Scientist: How does a small protein cover exposed aromatic rings while also accommodating the acidic side chains beside them? That is the problem at this largely helical site on Cmr5, a CRISPR type III-B/RAMP module-associated protein from Cyanophyceae.

The target sequence is: MTVQVFDPRALAEPVYDTLSKLRQEYDKALANNIINKEQRDSHLKEQKNQAVELYTYLATWGLMRLKAEELALNKKNLNSNSSIKERVETSQYGKLEVVREFFECLKKLIPDSENKLELRNLSKMDVDEYLGIMGLGLAIAQEFSFWATAIYYDIKGDE

The starting minibinder, 84 residues long, is: SKREFIRRAIAYLDSVEQDVRSMGEESIKFFQRPFDPIANVAAQEAPEARETVEELKRMMASGDRDLQREAIRRLMEIFRRVLQ

Computed backbone of the complex, before any changes:
């Protein structure tokens, strides 16, 4: 399956909105004295680093490896309903958030997406369909890198 | 890299500037949101342009399509100077 030409501006809104909302939750928590600046900055650094490196990760290791990484990062079974304080105190949770949002963006581009991106279903998937989804994933990852650089401009990454 | 970001920012801004005359109100409102973060990177890379960048943010927030186009063009100009 060949990757269809698409308008990259069609990806800009979902990716920008996703990363902006992800950051804002912690900015608000700082403003409300739920967390301190050091906690906020450390968590946002995890988000930035993951978002900036997402393309290289996918290009090197593939979509199945990223899905496996998502599962491995979820060691404490935290989610968006967990307390902000617990989230910032859990190492690498900021990276997990970005990987989760990446898969949510990818689901929006795939017909019949509900369980298709589960690891067991990716492993059974027709190879042409898998490669097409990889192409979409790489395009999304490029948008994540671009918008993360802008959205997290004030957060120092690992380089 | 920072240079790669700047090249992509110029390309993105150029595409928006070309379309701003024909954009619907919802589309232009969407673009207004990311303008400030992109402009902040320009101020970071070209500190001498910091006051100009604040003016461009105000022009973008004005809702005037001519001022918005001018803000986009001037932001691209700042980025191009950084690449030189």
């Amino acid at each position: 399956m060949t990757v269809q030409v698409f308008d990259p501006r069609a990806l800009a809104e979902p990716v920008y909105d996703t990363l902006s909302k992800l950051r804002q939750e912690y900015d608000k928590a700082l403003a409300n004295n739920i967390i301190n600046k050091e906690q906020r900055d450390s968590h946002l650094k995890e988000q930035k680093n993951q978002a900036v490196e997402l393309y290289t990760y996918l290009a090197t290791w593939g979509l199945m490896r990223l899905k496996a990484e998502e599962l491995a990062l979820n060691k404490k079974n935290l989610n968006s309903n967990s307390s902000i304080k617990e989230r910032v105190e859990t190492s690498q949770y900021g990276k997990l958030e970005v990987v989760r949002e990446f898969f949510e963006c990818l689901k929006k581009l795939i017909p019949d997406s509900e369980n298709k991106l589960e690891l067991r279903n990716l492993s059974k998937m027709d190879v042409d369909e898998y490669l097409g989804i990889m192409g979409l994933g790489l395009a999304i990852a490029q948008e994540f890198s671009f918008w993360a650089t802008a959205i997290y401009y004030d957060i120092k990454g690992d380089e | 890299s920072k240079r790669e970001f700047i090249r992509r920012a110029i390309a993105y801004l150029d595409s928006v500037e070309q379309d701003v005359r024909s954009m619907g109100e919802e589309s232009i409102k969407f673009f207004q949101r990311p303008f400030d973060p992109i402009a902040n990177v320009a101020a970071q890379e070209a500190p001498e342009a910091r006051e100009t960048v604040e003016e461009l943010k105000r022009m973008m927030a004005s809702g005037d399509r001519d001022l918005q186009r001018e803000a986009i063009r001037r932001l691209m100009e700042i980025f191009r100077r950084v690449l030189q």

Colleague: All structures and binding effects here come from computer modelling, with nothing measured. At the start, the binder's first helix lays Phe5, Arg8 and Ala9 against target Phe146, and Tyr12 against target Trp147. Its second helix stretches from target Glu13, Tyr16 and Asp17 across to the loop holding target Tyr153. Each design is built on the best so far, the incumbent, and compared with it.

Scientist: What does F30D/N40I do in the second helix?

Colleague: It ranks worse, so the starting sequence stays. Binder Phe30 rests against target Ala12 and Glu13, whereas aspartate only grazes Glu13, plausibly because it is short and shares that residue's charge. Binder position 40 touches target Tyr153 with either side chain, and its share of the loss is unknown.

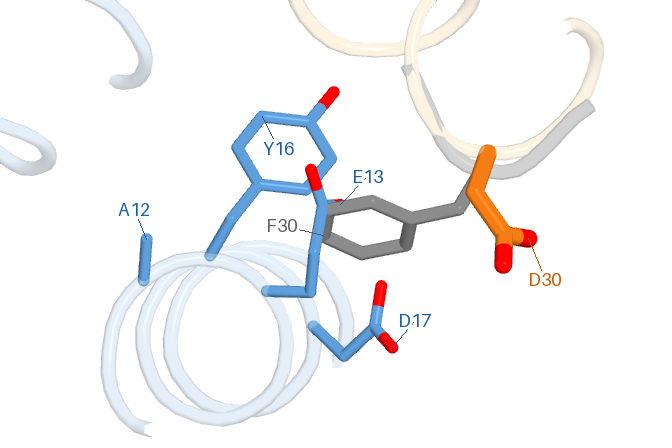
F30D near target Ala12, Glu13, Tyr16 and Asp17, with the old side chain gray, the new one orange and target residues blue. Throughout, dashed lines are the polar contacts of just the one model drawn; only those that persist from model to model count as bonds in the text.

Scientist: And A9L/Y12F, in the first helix?

Colleague: That is a predicted gain, and it becomes the incumbent. Binder Leu9 offers target Phe146 more hydrocarbon than alanine does, while Phe12 keeps target Trp147 and also reaches Phe146. Binder Phe5, Val41 and Glu45 pick up target Tyr153, although other contacts go, including binder Arg8's salt bridge to target Glu143. A more hydrophobic face probably suits the aromatic patch, but neither mutation can take the credit alone.

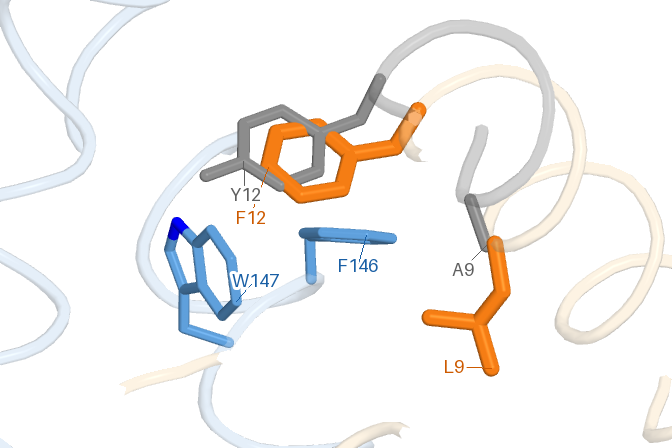
A9L and Y12F beside target Phe146 and Trp147.

Scientist: How does D19E/Q44I compare, with a mutation in each of those helices?

Colleague: Predicted affinity is lower, and neither is kept. Binder Asp19 brushes target Arg9, but the longer glutamate finds no lasting partner. Binder Ile44 retains glutamine's contact with target Tyr153 and adds Asp154, while target Tyr16 exchanges binder Phe30 for Arg33. These changes don't clearly explain the loss.

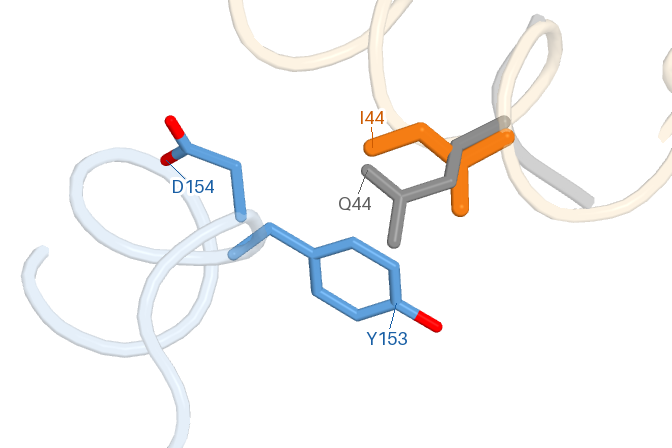
Q44I beside target Tyr153 and Asp154.

Scientist: Suppose aromatic rings give way to branched side chains, with F12V/F30I?

Colleague: The design ranks far worse and is dropped. In the incumbent, binder Phe12 meets target Phe146 and Trp147, and binder Phe30 covers target Ala12, Glu13 and Tyr16. The variant cannot be placed reliably, so its contacts are unknown. Valine may be too small to stand in for the ring, though either mutation could contribute.

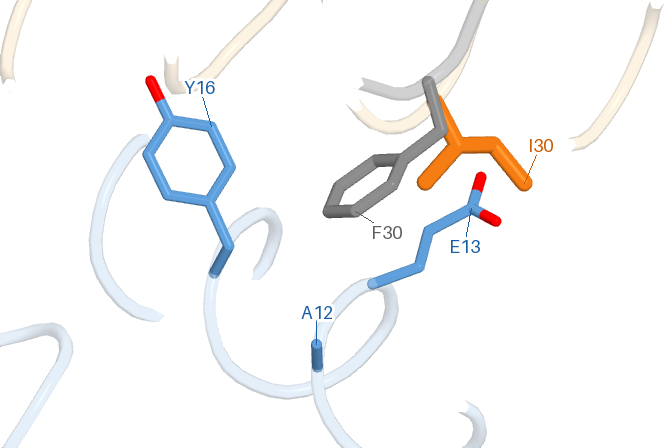
F30I overlaid on the earlier pose, with target Ala12, Glu13 and Tyr16.

Scientist: What about R8I by itself, in the first helix?

Colleague: It brings a large predicted loss, so arginine stays. Binder Arg8 lies against target Phe146, and with isoleucine no convincing complex emerges. Arginine's long chain and flat, charged tip can both sit against an aromatic ring, which a short branched group probably cannot imitate.

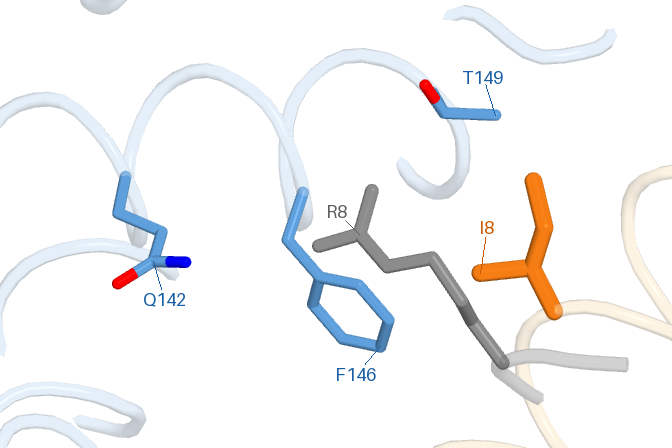
R8I with target Gln142, Phe146 and Thr149.

Scientist: What happens with F30K in the second helix?

Colleague: The modelled interaction gets much stronger, making this the incumbent. Where phenylalanine touches target Ala12, Glu13 and Tyr16, binder Lys30 lies along target Glu13 and Asp17. Binder Ser27 gains a hydrogen bond to target Glu13, while binder Arg33 gives up its bonds to target Glu13 and Tyr16 and meets Lys21. Lysine makes no salt bridge here, but its positive charge likely suits the acidic surroundings, consistent with the loss in the design carrying aspartate.

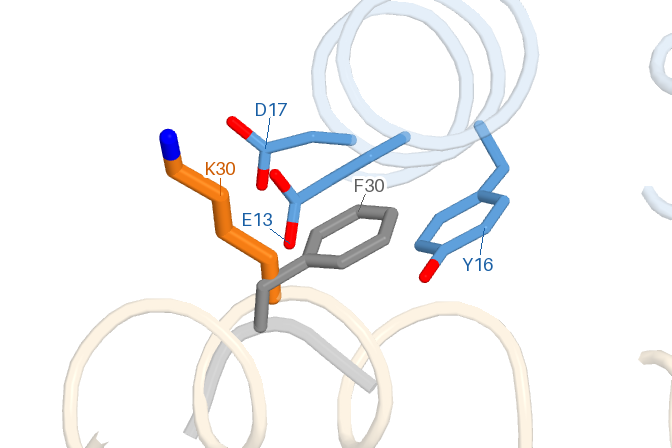
F30K with target Glu13, Tyr16 and Asp17, the old binder overlaid on the new pose.

Scientist: Where does P37N/V53I land?

Colleague: Far worse in the ranking, with no dependable binding geometry, so it is set aside. Binder Pro37, in the second helix, touches target Ile151, while Val53 in the third helix has no persistent target contact. A polar amide facing isoleucine is the likelier problem, although an effect of Ile53 on the fold cannot be excluded.

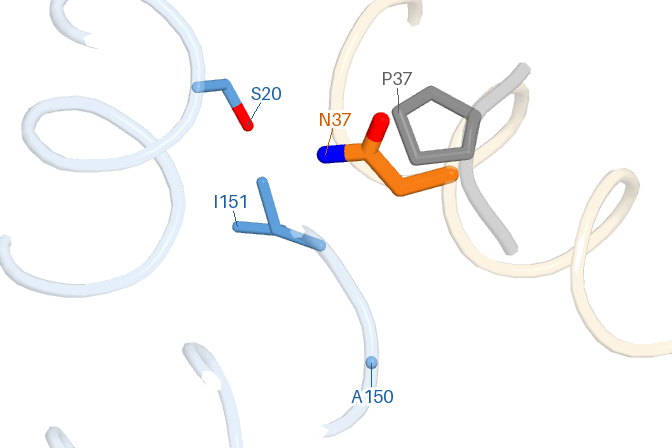
P37N superimposed on the earlier pose, near target Ser20, Ala150 and Ile151.

Scientist: F12Y/K29R restores the first helix's tyrosine and swaps a basic residue in the second. What follows?

Colleague: Predicted affinity is much lower, and the incumbent stands. Binder Phe12 now contacts target Tyr16 and Trp147, but tyrosine keeps only Trp147. Binder position 29 stays out of steady contact either way. The binder shifts, rearranging its polar contacts and losing Ser27's hydrogen bond to target Glu13. The added hydroxyl may be responsible, though this pair cannot establish that.

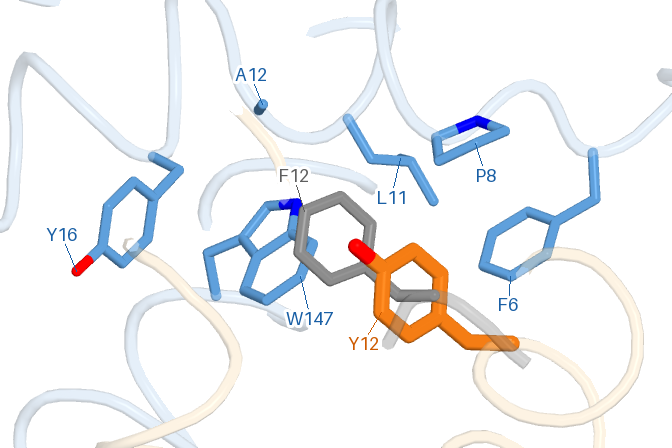
F12Y among target residues including Ala12, Tyr16 and Trp147.

Scientist: How do tyrosines fare at other places in those helices, as in F5Y/R33Y?

Colleague: They give a large predicted loss and are discarded. Binder Phe5 nestles among target Phe146, Thr149, Ala150 and Tyr153. Tyrosine hydrogen-bonds to the target backbone at Phe146 and Ala150, but loses the packing against Ala150 and Tyr153. Meanwhile, binder Tyr33 replaces neither arginine's salt bridge to target Asp17 nor its contact with Lys21. The new hydrogen bonds apparently fail to repay those losses.

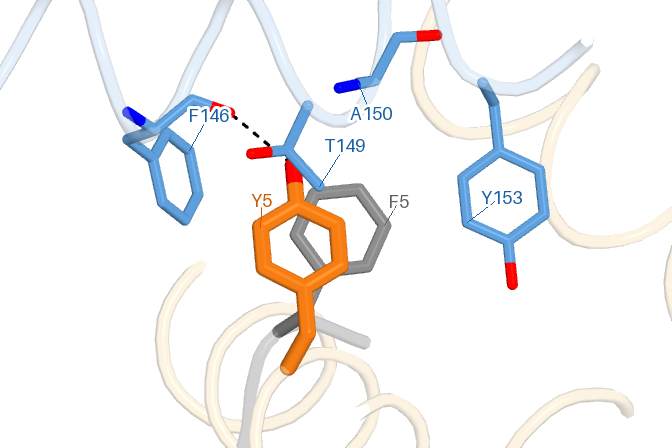
F5Y with target Phe146, Thr149, Ala150 and Tyr153.

Scientist: What is the result of P34L/E45Y, both in the second helix?

Colleague: The modelled interaction gets much weaker, so neither carries forward. Binder Pro34 sits against target Tyr16 and Ile151, and binder Glu45 touches and hydrogen-bonds to target Tyr153. Leucine might crowd its neighbours, or tyrosine might break that bond, but the variant's placement is too uncertain to tell.

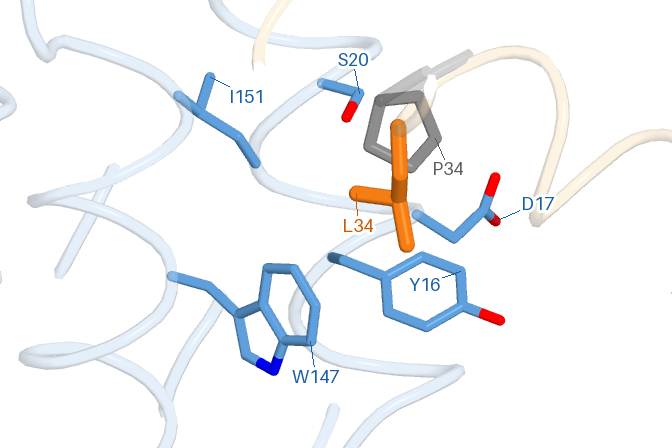
P34L overlaid on the earlier pose, near target Tyr16, Trp147 and Ile151.

Scientist: And if one position shrinks while another grows, with F12I/P37W?

Colleague: That ranks far worse and is not retained. It removes the binder ring that meets target Tyr16 and Trp147, and puts a bulky indole where proline meets target Ile151. Lost aromatic contact and crowding are both reasonable guesses, with no trustworthy structure to separate them.

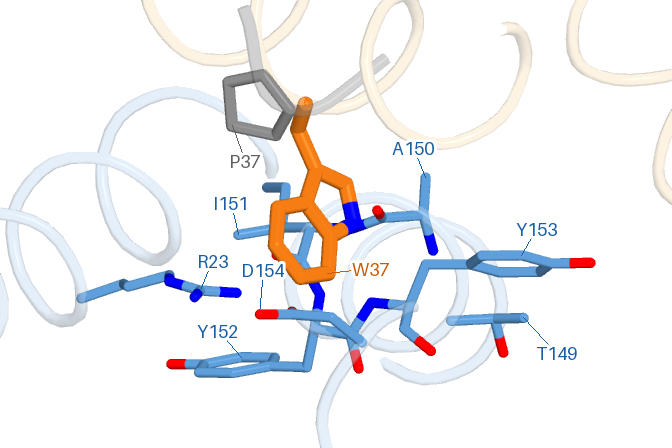
P37W superimposed on the earlier pose, with target residues including Ala150, Ile151 and Tyr153.

Scientist: What does F5H do near the start of the first helix?

Colleague: Predicted affinity is far lower, so phenylalanine remains. Its contacts with target Phe146, Thr149, Ala150 and Tyr153 give way to an unresolved binding mode. Histidine is smaller and more polar, which suggests that this spot prefers a fully nonpolar ring. The design containing binder Tyr5 fits that reading too.

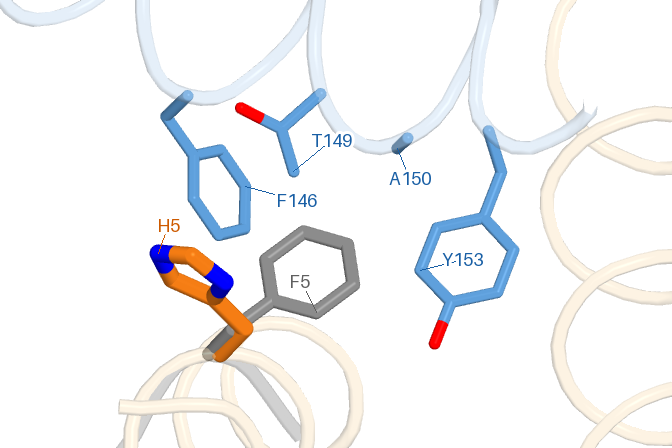
F5H overlaid on the earlier pose, beside target Phe146, Thr149, Ala150 and Tyr153.

Scientist: How about Q44R, toward the end of the second helix?

Colleague: It ranks about the same, and the incumbent keeps glutamine. Arginine preserves the contact with target Tyr153 and reaches Asp154 without forming a salt bridge, while binder Glu45 loses its packing against that tyrosine. Bringing opposite charges close gives no clear benefit here.

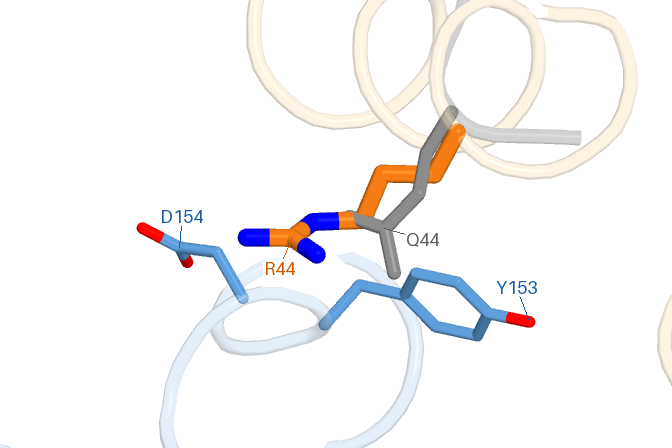
Q44R next to target Tyr153 and Asp154.

Scientist: And removing a charge from the same helix with D36N?

Colleague: Predicted affinity is essentially unchanged, so aspartate stays. Neither side chain at binder position 36 makes lasting contact with the target, which probably explains the indifference.

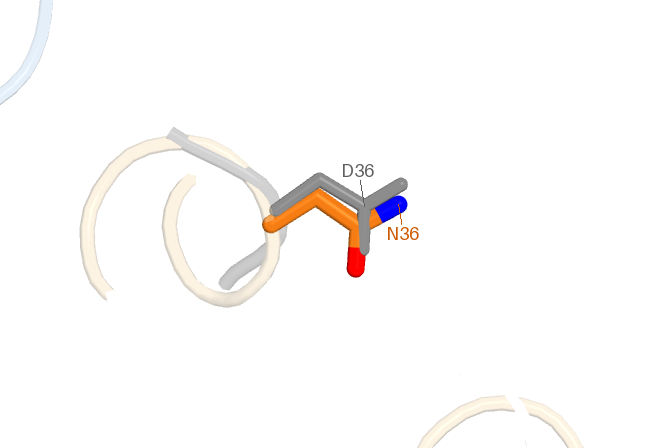
D36N, with no target residue close enough to be drawn.

Scientist: What if the first helix takes another ring, through R8F?

Colleague: The result is a large predicted loss, and the mutation is dropped. Binder Arg8 leans on target Phe146, whereas the phenylalanine variant has no well-defined position on the target. Together with R8I, this suggests that hydrophobicity cannot replace arginine's charge or flexible reach.

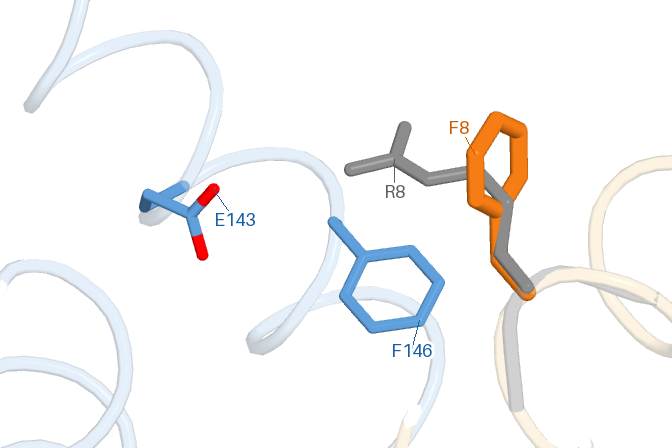
R8F superimposed on the earlier pose, with target Glu143 and Phe146.

Scientist: How does V16K/P34V do, changing the first and second helices together?

Colleague: It ranks better and becomes the incumbent. Binder Val34 keeps proline's contacts with target Tyr16 and Ile151 and adds Trp147. Binder Lys16 just skims target Tyr16, where the former valine has no steady contact. Binder Lys30 gains a salt bridge to target Glu13 and binder Val41 reaches target Ala150, though binder Asp19 loses its bridge to target Arg9. Valine may fill position 34 better than proline or leucine, but neither replacement is seen alone.

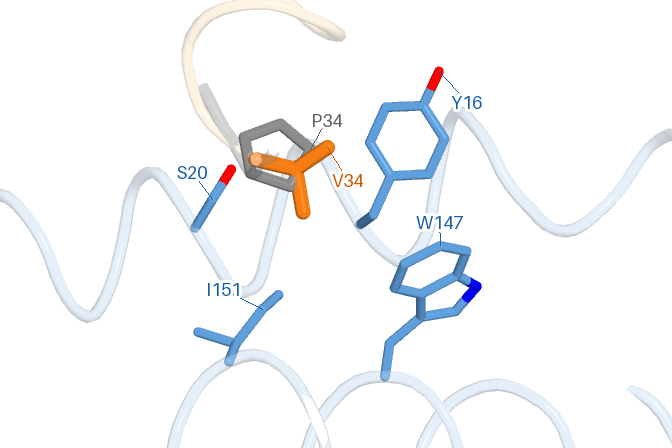
P34V among target Tyr16, Ser20, Trp147 and Ile151.

Scientist: What does F12Y do on its own in this background?

Colleague: The modelled interaction becomes much weaker, so phenylalanine is retained. Binder Tyr12 still touches target Tyr16 and Trp147 and even hydrogen-bonds to Tyr16, but binder Arg33 loses target Ser20 and binder Val41 loses target Ala150. This time the hydroxyl is the only change. Perhaps stripping its water and making room for it cost more than the bond returns.

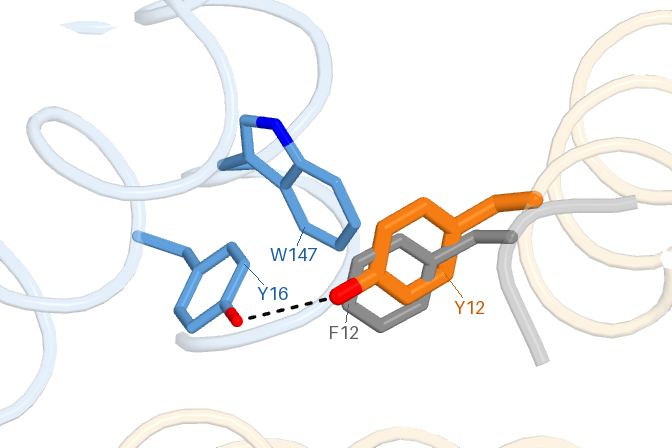
F12Y beside target Tyr16 and Trp147.

Scientist: And R8I on the present incumbent?

Colleague: It again ranks far worse and is rejected. Binder Arg8 now forms a salt bridge with target Glu143 as well as touching Phe146. Isoleucine cannot supply that charge, and the variant yields no credible complex. Since the earlier R8I also loses when there is no bridge to break, arginine's shape probably matters too.

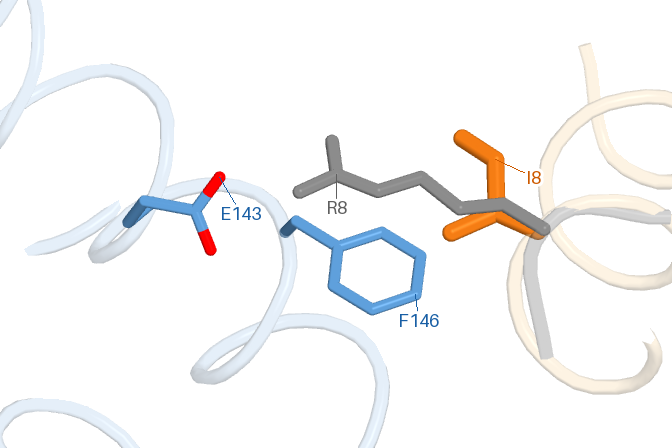
R8I overlaid on the earlier pose, near target Glu143 and Phe146.

Scientist: Which design is best overall?

Colleague: The one carrying A9L/Y12F/V16K/F30K/P34V, which ranks far better than the start and has a confidently predicted interface.

Its sequence is: SKREFIRRLIAFLDSKEQDVRSMGEESIKKFQRVFDPIANVAAQEAPEARETVEELKRMMASGDRDLQREAIRRLMEIFRRVLQ

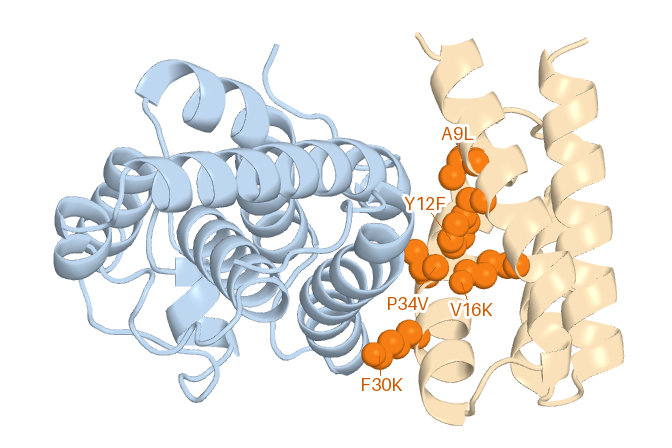
The whole final complex, with the target pale blue, the binder pale orange and side chains that differ from the start as orange spheres.

Scientist: So what does this target want from a binder?

Colleague: The predictions favor a nonpolar centre flanked by positive charges. On the binder's first helix, they favor phenylalanine at positions 5 and 12, with Leu9 alongside, covering target Tyr16, Phe146, Trp147 and Tyr153. On the second, compact nonpolar Val34, Pro37, Ile38 and Val41 cover the surface around target Trp147, Ala150 and Ile151, though their individual contributions are not isolated.

Around that centre, binder Arg8 serves both target Glu143 and Phe146, while binder Lys30 and Arg33 meet target Glu13 and Asp17. Lys30 is the only predicted gain traceable to a single mutation. Binder Ser27 and Glu45 add hydrogen bonds to target Glu13 and Tyr153, and D36N and Q44R appear tolerated.

The predictions argue against hydrophobic replacements for binder Arg8, histidine at position 5 and tyrosine at position 12. Less directly, paired mutations warn against branched side chains at 12, an acid at 30, losing arginine at 33, and polar or bulky groups at 37. They also disfavor adding a hydrogen bond in the aromatic patch at the expense of the surrounding packing.